# Minibinder mutations against an alkanesulfonate ABC transporter subunit

The target is the ATP-binding component of a putative bacterial alkanesulfonate ABC transporter.

Target sequence: MSRRELSAHLQGGRVDVDHVSIELGRGADAFEAVADVNFAIDAGEFVCVLGPSGCGKSTLLGAIAGHIQITKGQLEVDNEEVRGPHPDRGIVFQHHTLFPWKSARDNVAFGPKMRGVAKAERRRLAMEMLDLVGLVDFADRYPKQLSGGMQQRVEIARVLVNKPRLLLMDEPFGALDALTRLMMQELLLAIWRRVPTTIVFVTHDIDEALFLADRIIVMSPRPGRILEVIEVPFGRPRPTEIMASMEFGRLKAHCLSLLRPRDDTPALQRLSPLGLAFGEGR

Starting binder sequence: MLFIDIQKVVQENLLKMDPDEVERLIELAKDGKYDEARKLAEKILKDAGVKELTPEEHVQVAKFLAGVN

A model of the two together, with the target as the first chain:
Amino acid sequence: MSRRELSAHLQGGRVDVDHVSIELGRGADAFEAVADVNFAIDAGEFVCVLGPSGCGKSTLLGAIAGHIQITKGQLEVDNEEVRGPHPDRGIVFQHHTLFPWKSARDNVAFGPKMRGVAKAERRRLAMEMLDLVGLVDFADRYPKQLSGGMQQRVEIARVLVNKPRLLLMDEPFGALDALTRLMMQELLLAIWRRVPTTIVFVTHDIDEALFLADRIIVMSPRPGRILEVIEVPFGRPRPTEIMASMEFGRLKAHCLSLLRPRDDTPALQRLSPLGLAFGEGR
Amino acid sequence: MLFIDIQKVVQENLLKMDPDEVERLIELAKDGKYDEARKLAEKILKDAGVKELTPEEHVQVAKFLAGVN
């Protein structure tokens, strides 16, 4: 481990999830979103949480962020119980919440402003983060003047300016077209290489998880349980060519098999000998 | 109410919110003044046309805005 890698580990961002269950809803609508999940994430890791829509992956992420209260178990970041939101645990969402009345620079500078950082200094910090995400030339633009991908870059910069130990991302590229999504994935990996932060990235996209992560935590449908933790074998830096490799294809097929309903009673397979049986080859 | 629902509420209504009140709401939430934050969030959201939230959900809007900034 290099001195820089060791320094990233010493700055924190470890997550410990111990027998965590989370119930949501009220009265007759109450349900268990996440059931008895156990895992840990080392400081500086890039971990994807992969699962179908409604499996509790966003709920789990929200609990790690401190926005959702767990029902059972223990949830710690850097050996401290998560009690509420904190800028050390920054969160980025799929849909943008930039202040439409503020420029890109002023959106990024807002966290420092709330901490009392003087105007000249917070604007300088904001420009450093905009440079990191490649938007220096758009600092004075307002959100409506930016593409969806550019708005997402500003969202990332706004979180990073607070120097979080933990970057939590909830399907952050889900609204983007395929080419823009790939470009954002490459940008995120480049940022993560330069900034000592732990990433927890929620997605339903298997290609995205395999391209980005050190490890993939695969979750079941609701109530969400851990099905498997997969160690992603590709080195770093990770070129897009790995997506065409035989090993990538094998891992994708494995993830597909974990995410699909078991063949015990799929009516479609029984009605078509060629139907869902081809799903194993995908 | 799910956390994702609070995000949608904020996203759909940000343009209808008063900028100065939003900044004050975030200050109150960061200072842990949740009773004041709840009351201000209720005003901001009511003025934006949002009527369905509980007192706890108004605090969650404040925490959400503070947490993303």

All structures and outcomes described here come from computational prediction, and none has been measured.

## 1. L2V and L14F

With L2V and L14F, the binder is predicted to hold the target far less firmly. In the template, the best design so far, Leu2 lies in the N-terminal loop and only grazes target Leu24, while Leu14 in helix 1 rests against target Phe99, Pro100 and Trp101. The mutant cannot be placed reliably. Phenylalanine may crowd that hydrophobic patch, but the two mutations are not tested separately.

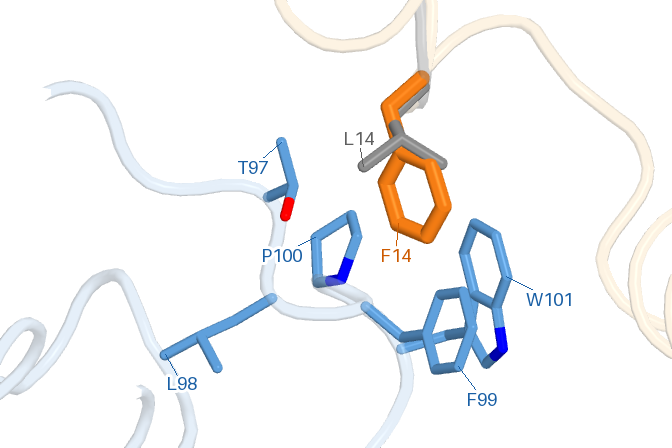
L14F overlaid on the template's pose near target Phe99, Pro100 and Trp101, with the old side chain gray, the new one orange and target residues blue. Each close-up shows one of several predicted models, with close polar atoms joined by dashes; the description keeps to bonds found in a majority of the models.

## 2. F64H

When introduced into this binder, F64H impairs predicted binding. Phe64 in helix 4 lies against target Phe93 and Thr97. Histidine keeps both contacts and adds a hydrogen bond to Thr97, which probably fails to repay the cost of burying a more polar ring.

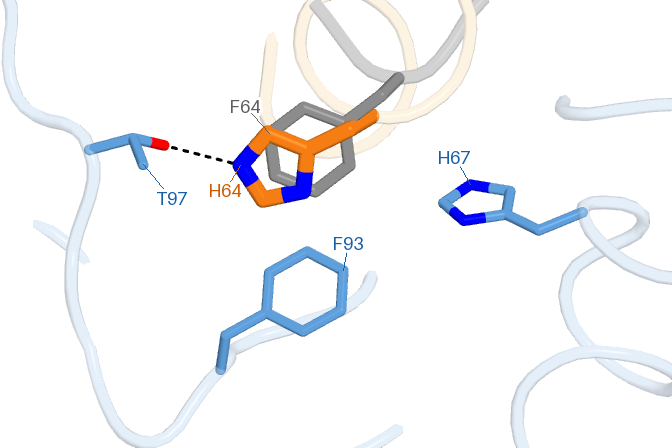
F64H with target His67, Phe93 and Thr97.

## 3. E27Y

With E27Y, predicted affinity improves. Glu27 in helix 2 hardly reaches target Met114, whereas tyrosine settles against it. An aromatic face likely suits methionine's nonpolar side chain better than a carboxylate does. This mutant becomes the template.

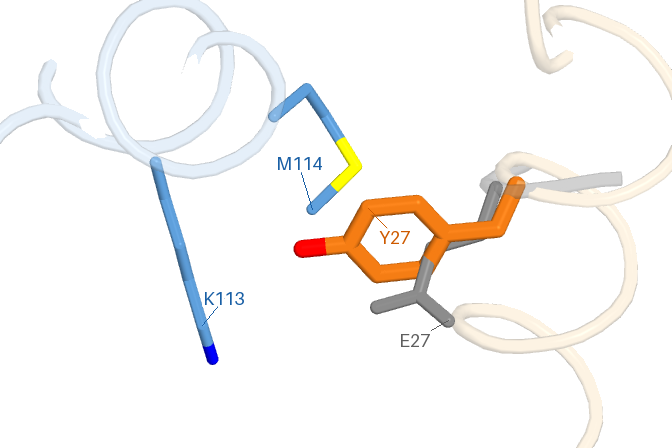
E27Y with target Lys113 and Met114.

## 4. L14I and P19F

Once L14I and P19F are introduced, the binder is expected to be much weaker. In the template, Leu14 contacts target Thr97, Phe99, Pro100 and Trp101, and Pro19 in helix 2 also leans on Trp101. No dependable pose emerges for the mutant. Isoleucine's branching near the backbone could spoil the fit, as could exchanging a compact proline for a bulky ring.

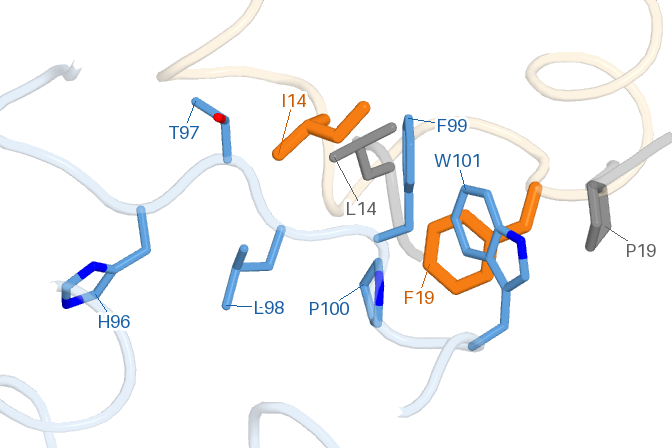
L14I and P19F beside the target stretch from His96 to Trp101.

## 5. V68S

With V68S, the modelled binder holds the target about as firmly. Val68 in helix 4 contacts target Phe93, while serine only brushes target Arg158. The valine's hydrophobic contact seems to contribute little. The template is unchanged.

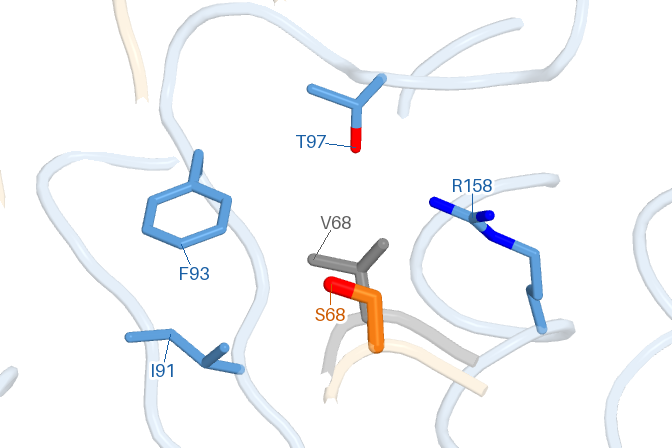
V68S with target Ile91, Phe93, Thr97 and Arg158.

## 6. L2S and I4Y

Together, L2S and I4Y improve predicted binding. Serine gives up the contact between binder Leu2 and target Leu24. In helix 1, Ile4 has no consistent partner, but Tyr4 reaches target Ser58, Phe93 and Asp170, hydrogen bonding to Asp170 and the Ser58 backbone. Binder Gln7 replaces Gln11 in bonding to the backbone of target His95, and binder Asn69 loses a bond to target Asn162.

Tyrosine's reach and hydroxyl offer a plausible explanation, though neither mutation can be credited alone. Both are carried forward.

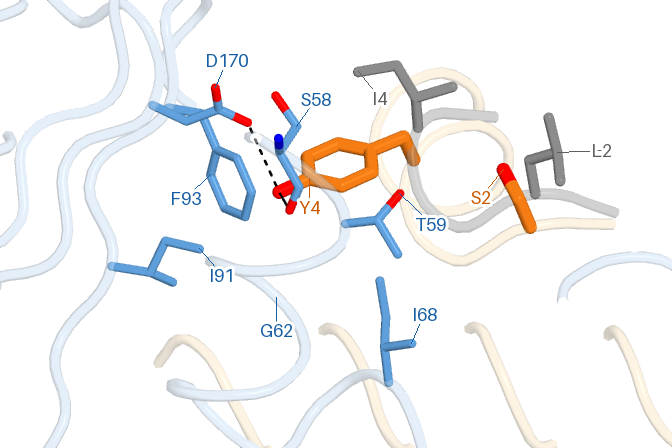
I4Y, in the mutant also carrying L2S, with target residues including Ser58, Phe93 and Asp170.

## 7. L65N

With L65N, computed affinity rises. Neither leucine nor asparagine at this helix 4 position contacts the target consistently, so the effect may be indirect. Binder Gln7 gains a hydrogen bond to target His95, and binder Gln11 gains contact with target His96 and a bond to the Leu98 backbone. Meanwhile, binder Phe3 leaves target Ile68 and Phe93, and binder Tyr4 stops resting on target Ser58. L65N joins the template.

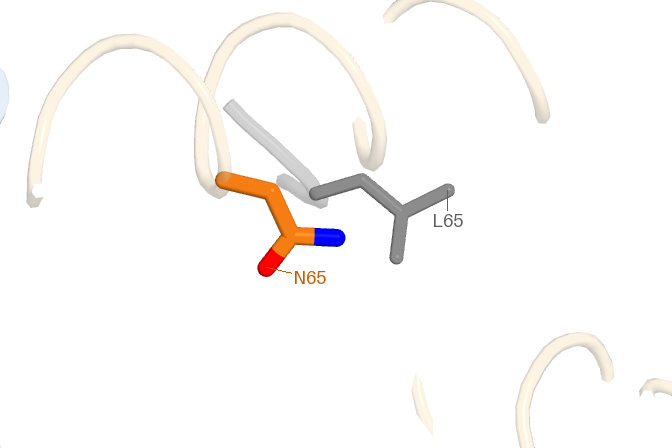
L65N, with no target residue close enough to be drawn.

## 8. I26F

Once I26F is introduced, predicted binding weakens. Ile26 in helix 2 fits among target Phe99, Phe110 and Met114. Phenylalanine keeps the two aromatic partners but loses Met114, and binder Gly67 and Val68 lose backbone hydrogen bonds to target His86 and Asn162. The larger ring may fit poorly enough to unsettle distant contacts.

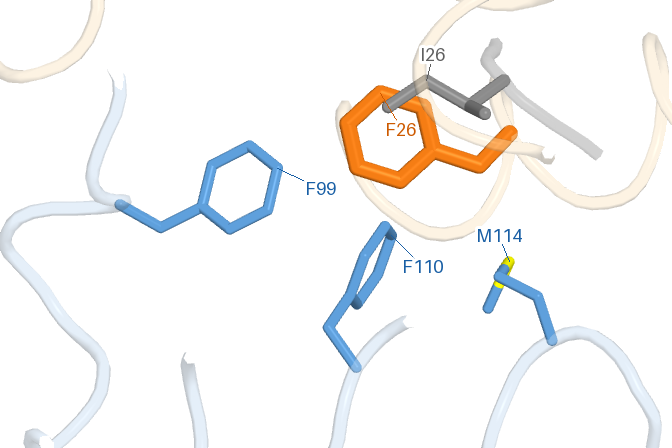
I26F with target Phe99, Phe110 and Met114.

## 9. K30E

With K30E, the binder is predicted to grip the target far less firmly. Lys30 in helix 2 lies against target Met114, presumably through its long aliphatic stem. Glutamate instead forms a salt bridge with target Arg158 in a shifted pose, and binder Gln7 and Gln11 lose contacts with target Phe93, His95 and His96. The new charge pair appears to come at the expense of the wider interface.

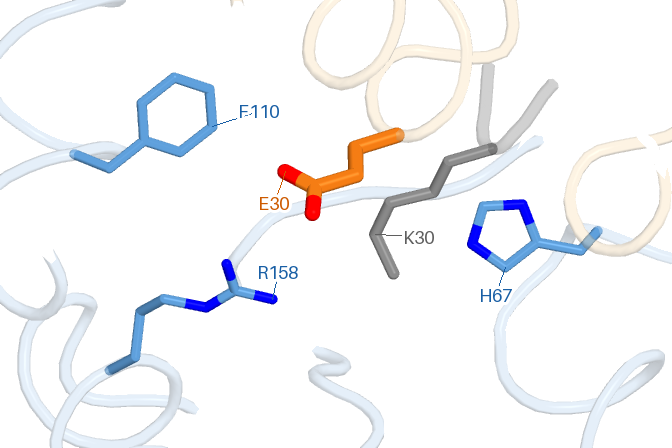
K30E with target His67, Phe110 and Arg158, the old binder overlaid on the new pose.

## 10. V22L

In this binder, V22L impairs predicted binding. Valine and leucine at this helix 2 position both touch target Trp101, so the local contact does not explain the result. The longer side chain may nudge the binder, whose Tyr27, Phe64 and Gly67 lose interactions with target Lys113, Pro85 and His86, respectively, although new contacts form elsewhere.

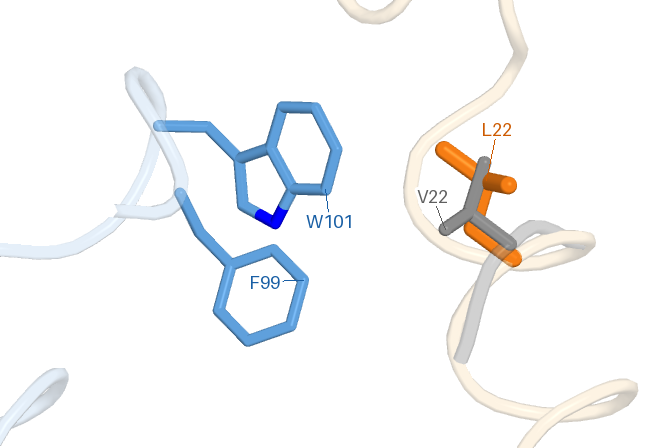
V22L with target Phe99 and Trp101.

## 11. N69P

With N69P, predicted affinity is roughly maintained. The binder's C-terminal Asn69 contacts target Phe110, Gly111 and Met114 and makes a backbone hydrogen bond to Arg115. Proline merely skims target Pro85. New contacts, including binder Phe3 with target Phe93 and binder Asn65 with target Phe99, may compensate. The template keeps Asn69.

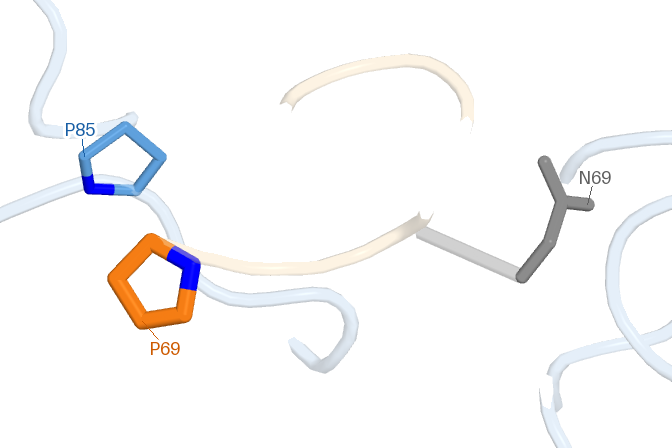
N69P near target Pro85, the old binder overlaid on the new pose.

## 12. G67E

Once G67E is introduced, the modelled binder is neither clearly tighter nor weaker. Gly67 in helix 4 shares a backbone hydrogen bond with target His86. Glutamate loses it and only lightly touches target Pro85, His86, Pro87 and Arg115. Binder Asn69 gains a backbone bond with target Gly111, perhaps offsetting the loss. The mutation is not kept.

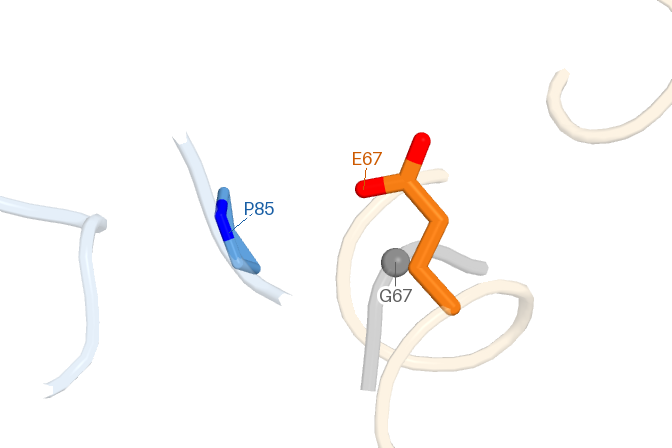
G67E near target Pro85.

## 13. F64I

With F64I, the binder is expected to hold the target less firmly. In the current template, Phe64 spans target His67, Pro85, Ile91 and Phe93, but isoleucine reaches only His67. Taken with F64H, this suggests the site needs both the breadth and the nonpolar character of a phenyl ring.

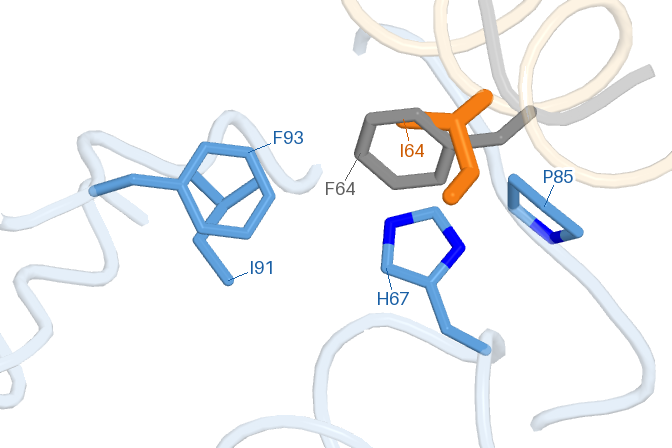
F64I with target His67, Pro85, Ile91 and Phe93.

## 14. V22A and I26P

Introduced together, V22A and I26P severely impair predicted binding. Binder Ala22 still touches target Trp101, while binder Pro26 keeps target Phe110 and Met114 but loses Phe99. Proline lacks the amide hydrogen needed within a helix and may distort helix 2, though alanine's smaller surface could also contribute.

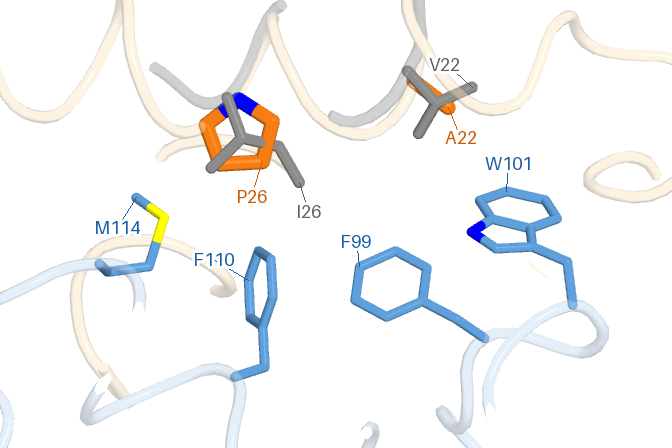
V22A and I26P with target Phe99, Trp101, Phe110 and Met114.

## What the target wants from a binder

The best design is mutant 7, which carries L2S, I4Y, E27Y and L65N and is predicted to bind far better than the starting binder.

Final binder sequence: MSFYDIQKVVQENLLKMDPDEVERLIYLAKDGKYDEARKLAEKILKDAGVKELTPEEHVQVAKFNAGVN

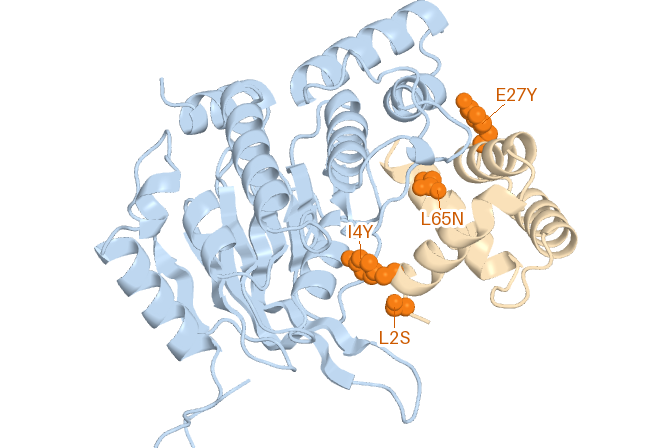
The final complex, with the target pale blue, the binder pale orange and side chains that differ from the start as orange spheres.

The predictions favor closely fitted nonpolar side chains over target Phe99, Pro100, Trp101, Phe110 and Met114. The binder supplies Leu14, Leu15, Pro19, Val22 and Ile26, with Tyr27 and Lys30 covering Met114. The evidence for keeping Leu14 and Pro19 comes only from double mutants. Beside target Phe93, binder position 64 does best with phenylalanine.

Polar contacts complete the modelled interface, though they are not mutated directly: binder Gln7 and Gln11 bond to target His95 and the Leu98 backbone, and binder Glu23 pairs with target Lys102 and Lys113. Ser2 with Tyr4, and Asn65, are also favored, although none is a steady contact in the final model. Binder positions 67 to 69 each tolerate the one substitution tried.

The predictions argue against extra bulk at binder positions 22 and 26, glutamate at 30, histidine or isoleucine at 64, and probably proline in the middle of helix 2.